Student: The target is an ABM domain-containing protein from the Terrabacteria group: MSVVKINAITVPEGKGADLEARFVGRDHDVEQQPGFESFQLLRPTAGGSRYFVVSTWVDEDAYQAWRTGQAGARHGGGNPVATGAELLEFETVTL

The starting design is an 87-residue minibinder: MEEERLEELEERRRRIAEKIMDILLDSEDLRSDSELFFMIDFMYQLIERGGVSKEGIEYIAERLDRSGEFYELIEEYLEVVEEIEEQ

The two are predicted to dock like this:
């Protein structure tokens, strides 16, 4: 039902705090999008070195409406399978 | 020999990509969630995919108050990518 989208990114050494500050200081405008559920920035602590930018949406259509409505949002507007390594996409499983 | 040259070019490409990423991370010109997600995708393409589109470059540059250094680094980056593609 809910879908999760994860962008994984390596930042230059010593720039993790700068990335975090950029997200802390953002406009928060996505929170107004229909079907938006949550947003997280995950800092790596062990097992890997990449940050994860995680968004959760009620369904794929809600996510796609946001992505196609963005100026220059070509990375998310193309074929969903074309860049699997760039964007990780999930459906939630009810437990 | 060709393997050594390719490795040198890839290292140079990554180094330039990191300089571009430094500019983007230091700038506060991109502020909306859409702009930040685009920036993240752009940085990913630079470092992990080894190339960026003209449209992506223009999106970023149009939103930077000062884009001269960005364009200079992008040009250098693309020259290295072109050399890699010739290997």
């Amino acid at each position: 039902m809910s879908v999760v989208k994860i962008n994984a990114i390596t930042v230059p050494e010593g720039k993790g705090a700068d990335l975090e500050a950029r997200f802390v200081g953002r406009d928060h405008d996505v929170e107004q999008q229909p079907g938006f559920e949550s947003f997280q920035l995950l800092r790596p602590t062990a097992g890997g070195s990449r940050y994860f930018v995680v968004s959760t949406w009620v369904d794929e259509d809600a996510y796609q409406a946001w992505r196609t409505g963005q100026a220059g949002a070509r990375h998310g507007g193309g074929n969903p399978v074309a860049t699997g390594a760039e964007l990780l996409e999930f459906e939630t499983v009810t437990l | 020999m060709e393997e050594e040259r390719l490795e040198e070019l890839e290292e140079r490409r990554r180094r330039i990509a990191e300089k571009i990423m430094d500019i983007l991370l230091d700038s506060e010109d991109l502020r909306s969630d859409s702009e930040l997600f685009f920036m993240i995708d752009f940085m990913y393409q630079l470092i992990e995919r080894g190339g960026v589109s003209k449209e992506g470059i223009e999106y970023i540059a149009e939103r930077l108050d000062r884009s001269g250094e960005f364009y200079e680094l992008i040009e250098e980056y693309l020259e290295v990518v072109e050399e890699i593609e010739e290997q």

How does it sit on the target?

Tutor: Mainly through its first two helices. In helix 1, Met21 rests on target Pro12, and Leu25 on target Lys15 and Leu19. In helix 2, Asp33 forms a salt bridge with target Arg26, while Leu36, Phe37 and Ile40 cover a hydrophobic patch that includes target Phe23, Val53 and Trp66. All structures and outcomes here are computed predictions, not measurements.

Student: In the model, does Arg31→Gln + Ser34→His + Glu55→Asp in the binder tighten or loosen the complex?

Tutor: Neither; the modelled complex is about as tight. Gln31, in the loop between those helices, trades a salt bridge with target Asp27 for a hydrogen bond to target Arg22, and His34 reaches the backbone of target Trp66 and Arg67. Gains and losses may cancel. The starting design remains the template, the best design so far, on which each variant is built.

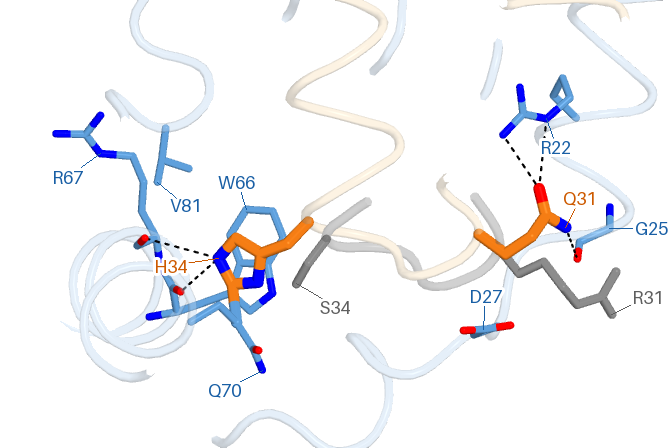
Ser34→His + Arg31→Gln near target Arg22, Asp27 and Trp66, with old side chains gray, new ones orange and target residues blue. Here and below, any dashes link polar atoms that lie close in one sampled model; a bond that most other predictions lack is treated as absent in the text.

Student: Is Leu24→Ile + Leu30→Glu likely to strengthen binding?

Tutor: No, it probably weakens it. Both positions lose their backbone hydrogen bonds to target Arg22. The new side chains may act indirectly, by reshaping the end of helix 1 and the loop.

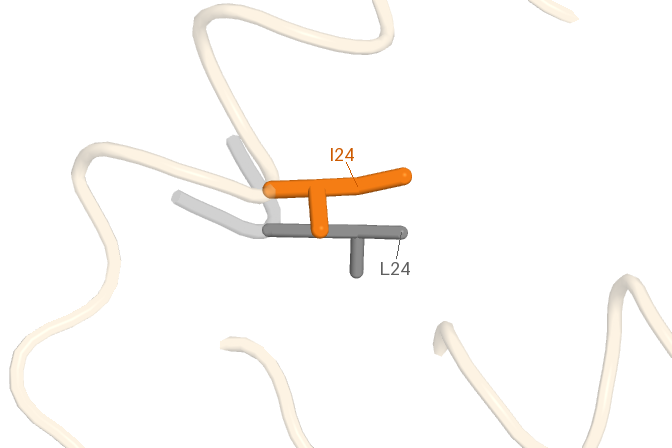
Leu24→Ile, with no target residue near enough to show.

Student: With Glu28→Asp + Arg31→Ser + Asp33→Gln, does the binder become less sticky?

Tutor: Yes, it is predicted to be less sticky. Ser31 loses the salt bridge to target Asp27. Gln33 still hydrogen-bonds to target Arg26, but gives up aspartate's charge pairing and its side-chain bonds to the backbone of target His28, Asp29 and Val30. That loop seems to suit a short carboxylate.

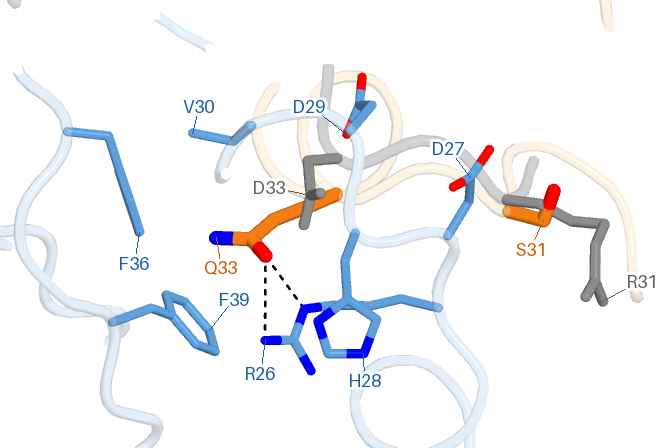
Asp33→Gln + Arg31→Ser beside target Arg26 through Val30.

Student: Does Asp26→Lys + Tyr44→Gln + Ile47→Met make a better binder?

Tutor: Yes, in the prediction, and it becomes the template. In helix 2, Gln44 bonds to the backbone of target Thr10, where tyrosine bonded to target Glu86. Met47 reaches target Pro12, whereas isoleucine had no lasting contact. These gains may outweigh the salt bridge to target Lys15 that position 26 loses.

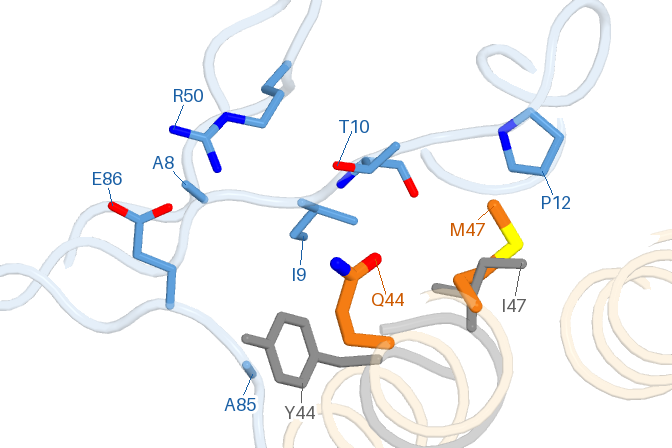
Tyr44→Gln + Ile47→Met near target Thr10, Pro12 and Glu86.

Student: Does Arg31→Gly + Phe38→Lys + Gln44→Glu tighten or loosen the modelled complex?

Tutor: It loosens it greatly in the model, and the binder shifts. Gly31 loses the bonds to target Gly25 and Asp27, Lys38 gives up the packing against target Pro80, and Glu44 bonds to target Asn7 instead of Thr10. A floppier loop and a lost aromatic ring could both contribute.

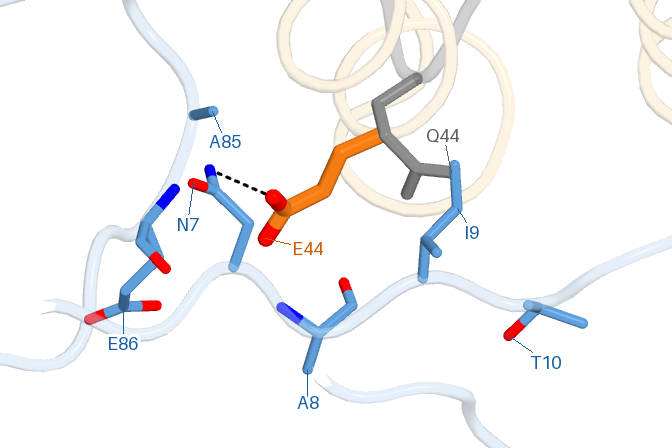
Gln44→Glu near target Asn7, Thr10 and Ala85.

Student: Is Arg14→Tyr + Phe37→Met likely to strengthen binding?

Tutor: Yes, likely, and both replacements enter the template. Tyr14 in helix 1 grazes target Pro12, where arginine had no stable partner. Met37 keeps target Asn7 and Val53 but exchanges target Phe39 and Trp66 for Phe23. A flexible hydrophobic chain may fit this patch better than a ring, though neither replacement appears alone.

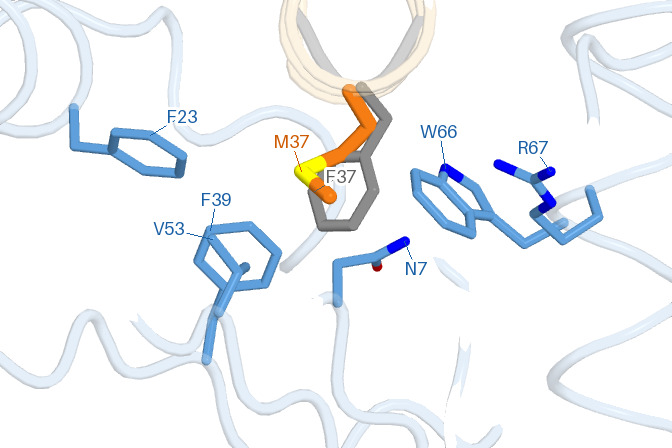
Phe37→Met among target Phe23, Phe39, Val53 and Trp66.

Student: With Glu28→Leu + Asp41→Glu, does the binder become less sticky?

Tutor: No, it is predicted to be about equally sticky, so the template stays. The longer Glu41 in helix 2 forms a salt bridge with target Arg67 but loses aspartate's bonds to the backbone of target Thr83 and Ala85. The backbone of Leu28 bonds to target Arg22 as that of binder Asp29 lets go. These look like even trades.

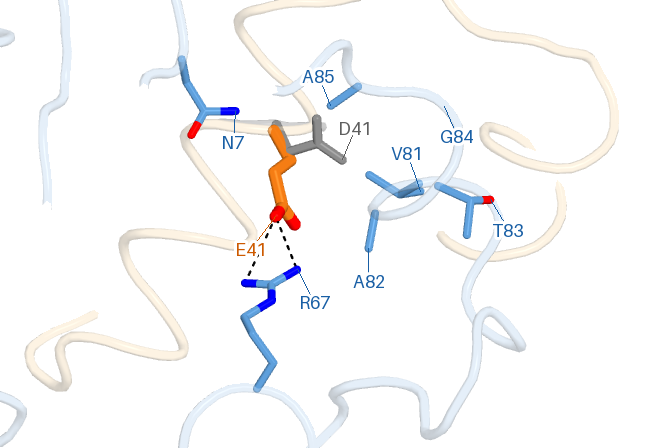
Asp41→Glu near target Arg67, Thr83 and Ala85.

Student: Does Glu18→Ser + Glu28→Leu + Ile40→Val + Asp41→Glu make a better binder?

Tutor: Yes, by prediction, and this is the new template. The binder settles differently, with Tyr14 against target Pro12 and Met21 reaching target Val11. Ser18 stays on target Pro12, Val40 keeps target Phe23 but leaves Ile9, and Glu41 again pairs with target Arg67. Since Leu28 and Glu41 together are neutral, the smaller side chains at 18 or 40 may permit the new fit, perhaps in concert with them.

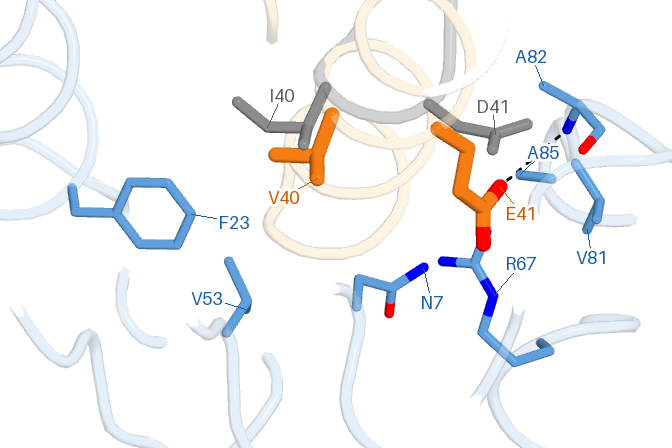
Asp41→Glu + Ile40→Val near target Phe23, Arg67 and Ala82.

Student: In the model, does Leu28→Ile + Asp33→Ala + Glu41→Lys + Tyr59→Leu tighten or loosen the complex?

Tutor: The modelled complex is far looser. Ala33 cannot pair with target Arg26, and Lys41 puts a positive charge where glutamate paired with target Arg67. In helix 3, Leu59 loses tyrosine's contact with target Pro80. The missing carboxylates are a plausible cause.

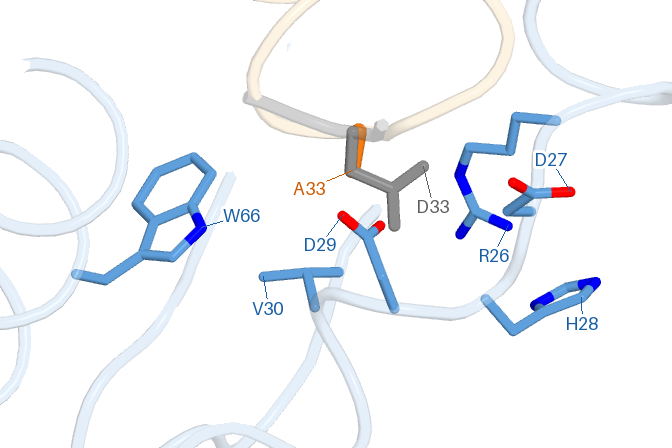
Asp33→Ala beside target Arg26, His28, Asp29 and Val30.

Student: Is Tyr14→Phe + Leu28→Ile + Gly51→Ala likely to strengthen binding?

Tutor: No, it is probably neutral, and the template is unchanged. Phe14 still lies on target Pro12, suggesting the hydroxyl is dispensable. Ile28 keeps the backbone bond to target Arg22, and loop position 51 only brushes target Thr83 either way.

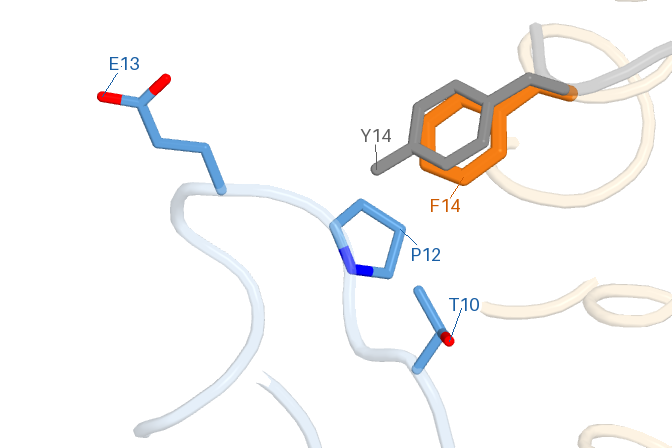
Tyr14→Phe near target Thr10, Pro12 and Glu13.

Student: With Leu25→Thr + Ser32→Tyr + Glu35→Lys + Gln45→Leu, does the binder become less sticky?

Tutor: Yes, far less sticky in the prediction. In the template, Leu25 lies against target Asp18 and Leu19, Glu35 against target Pro80, and Gln45 against target Ala85. The variant cannot be placed reliably, so there are no new contacts to explain the drop.

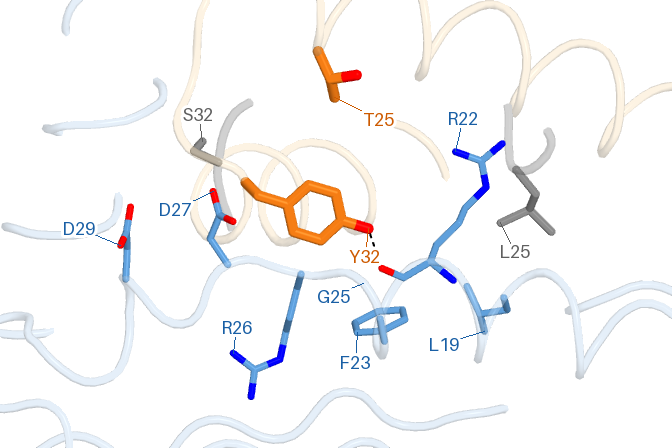
Ser32→Tyr + Leu25→Thr with target Leu19, Arg22, Asp27 and Asp29.

Student: Does Met21→Asn + Leu24→Ile + Glu48→Lys + Tyr59→Lys make a better binder?

Tutor: No, a much worse one is predicted. Asn21 keeps target Pro12 but loses Val11, perhaps being too short and polar for that surface. Lys48 drops the hydrogen bond to target Thr10, and Lys59 leaves target Pro80, so the damage may be shared.

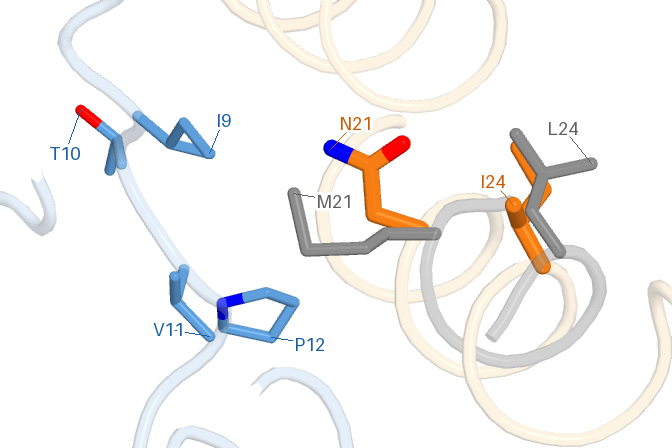
Met21→Asn + Leu24→Ile near target Val11 and Pro12.

Student: Does Leu30→Ile + Glu41→Leu tighten or loosen the modelled complex?

Tutor: It loosens it in the model. Leu41 still touches target Ala82 and Ala85 but loses the salt bridge to target Arg67 and the bond to Ala82's backbone. Ile30 gains a backbone bond to target Arg22, apparently too little to compensate. Packing alone seems insufficient at position 41.

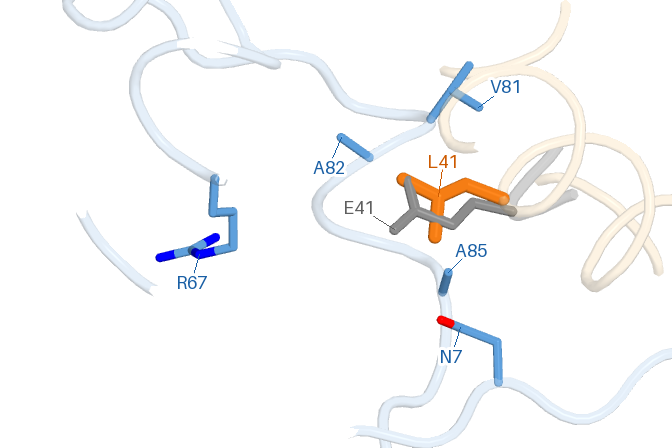
Glu41→Leu near target Arg67, Ala82 and Ala85.

Student: Is Leu25→Met + Ser34→Trp + Leu36→Lys + Gln44→His likely to strengthen binding?

Tutor: No, it probably weakens it greatly. Lys36 loses leucine's contact with target Phe23, and a charge may be unwelcome beside that hydrophobic patch. His44 keeps the bond to target Ala8 but lacks those glutamine now makes to target Asn7 and Glu86. Met25 and Trp34 both find new contacts, which do not rescue the variant.

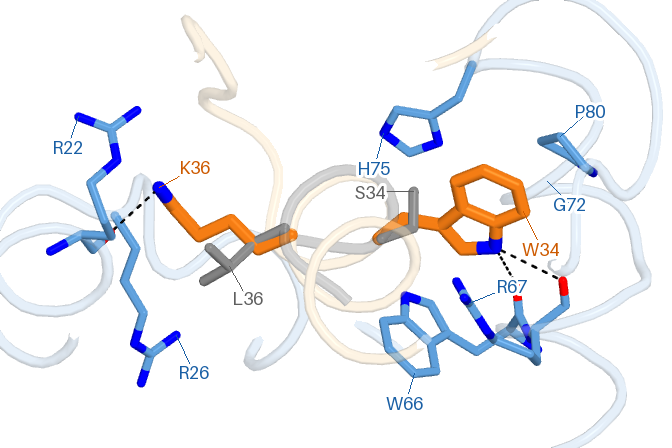
Ser34→Trp + Leu36→Lys near target Arg22, Arg26, Trp66 and Arg67.

Student: With Leu25→Tyr + Ser34→Met + Val40→Ser, does the binder become less sticky?

Tutor: Yes, it is expected to be much less sticky. Ser40 loses valine's hydrophobic contact with target Phe23, and Met34 loses serine's hydrogen bond to target Asn79. Tyr25 keeps leucine's partners, but its neighbours in helix 1 lose contacts, so the ring may nudge that helix.

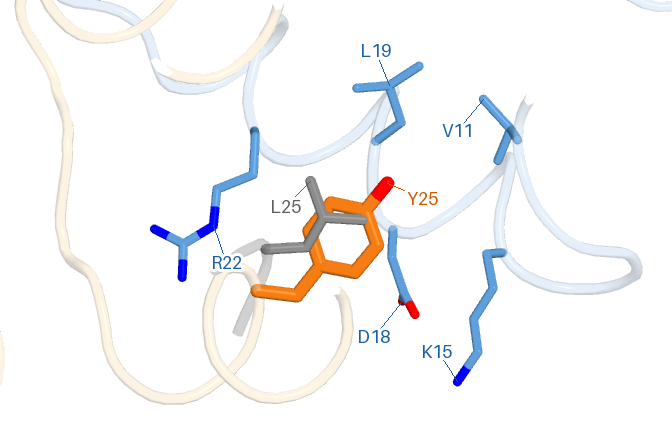
Leu25→Tyr near target Asp18, Leu19 and Arg22.

Student: Does Met21→Phe + Leu28→Arg + Glu35→Leu + Met39→Leu make a better binder?

Tutor: No, a worse one, as modelled. Phe21 holds target Pro12 without Val11, Arg28 loses the backbone bond to target Arg22, and Leu35 comes away from target Pro80. Position 39 stays marginal. Several small losses may add up.

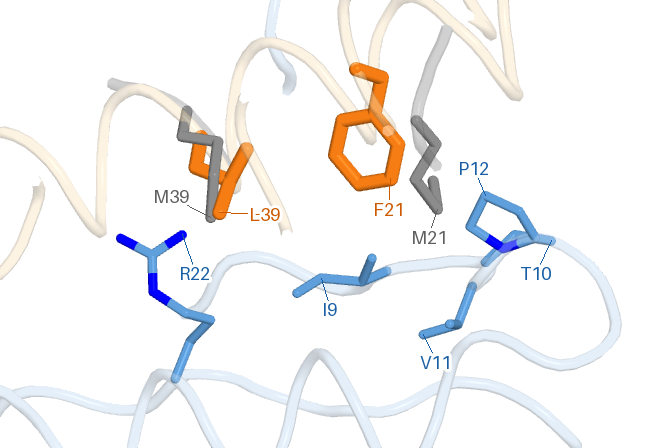
Met21→Phe + Met39→Leu near target Val11, Pro12 and Arg22.

Student: In the model, does Leu24→Glu + Leu25→Tyr + Asp33→Lys + Met37→Glu tighten or loosen the complex?

Tutor: The predicted complex is far looser, with no trustworthy arrangement. Judging from the template, Lys33 would face target Arg26 with a like charge, and Glu37 would bury a carboxylate where methionine meets target Phe39, Val53 and Trp66. Either could be costly.

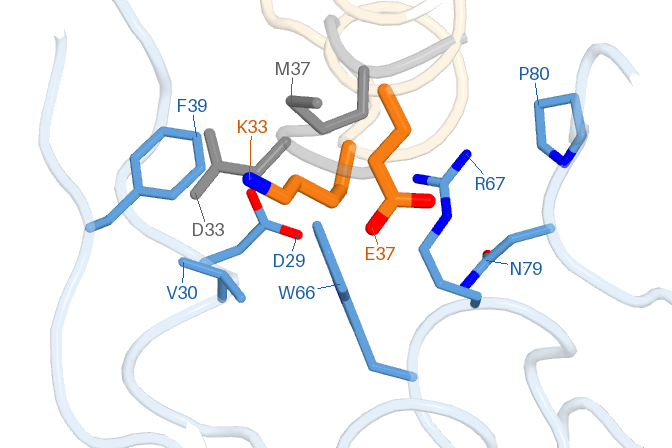
Asp33→Lys + Met37→Glu laid onto the template's pose, near target Asp29, Val30, Phe39 and Trp66.

Student: Is Met21→Phe + Arg31→Tyr likely to strengthen binding?

Tutor: No, it probably weakens it sharply. Phe21 keeps target Val11 and Pro12 and adds target Ile9, which binder Met43 loses. Position 31 only skims target Asp27 before and after. The contacts do not explain so large a drop.

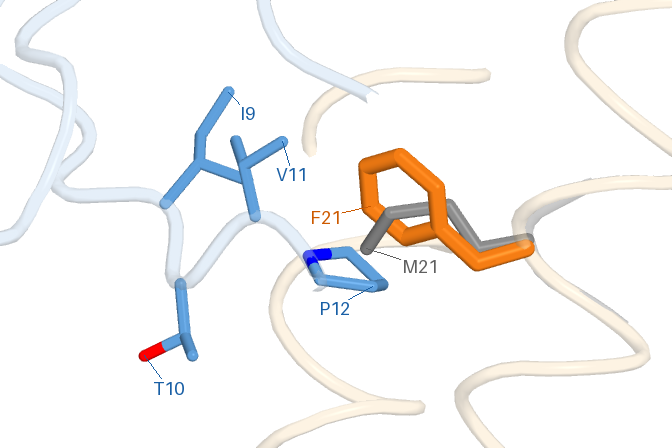
Met21→Phe near target Ile9, Val11 and Pro12.

Student: Which design is best overall?

Tutor: The current template, predicted to bind far better than the start, with a confidently modelled interface: MEEERLEELEERRYRIASKIMDILLKSLDLRSDSELMFMVEFMQQLMERGGVSKEGIEYIAERLDRSGEFYELIEEYLEVVEEIEEQ

It carries Arg14→Tyr + Glu18→Ser + Asp26→Lys + Glu28→Leu + Phe37→Met + Ile40→Val + Asp41→Glu + Tyr44→Gln + Ile47→Met.

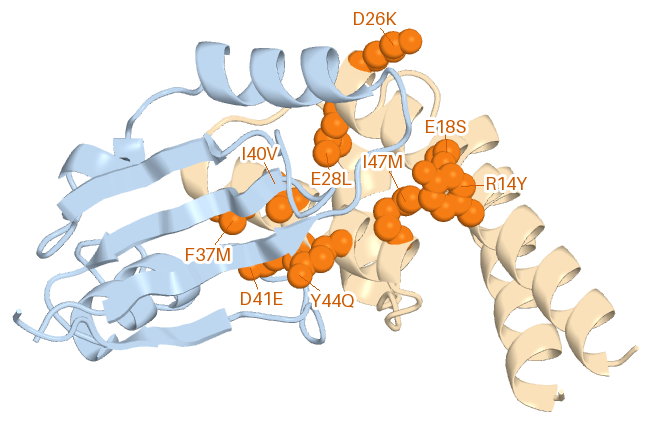
The final complex, with the target pale blue, the binder pale orange and side chains that differ from the start as orange spheres.

Student: What does this target want from a binder?

Tutor: Because the replacements come in groups, each position's role is an inference. The predictions favor a hydrophobic centre on helix 2, with Leu36, Met37 and Val40 over target Phe23, Phe39, Val53 and Trp66. Acids flank it: Asp33 for target Arg26 and the loop backbone beyond, and Glu41 for target Arg67, though aspartate does about as well there in an earlier template. Neutral, polar Gln44 supplies hydrogen bonds to the target strand at Asn7 and Ala8.

They also favor an aromatic ring at 14 and methionines at 21 and 47 around target Pro12, Leu25 against target Leu19, and a binder backbone that can bond to target Arg22 as helix 1 ends. They disfavor removing or reversing the charges at 33 and 41, putting polar or charged side chains at 36, 37 or 40, and replacing Met21, Leu25 or Gln44.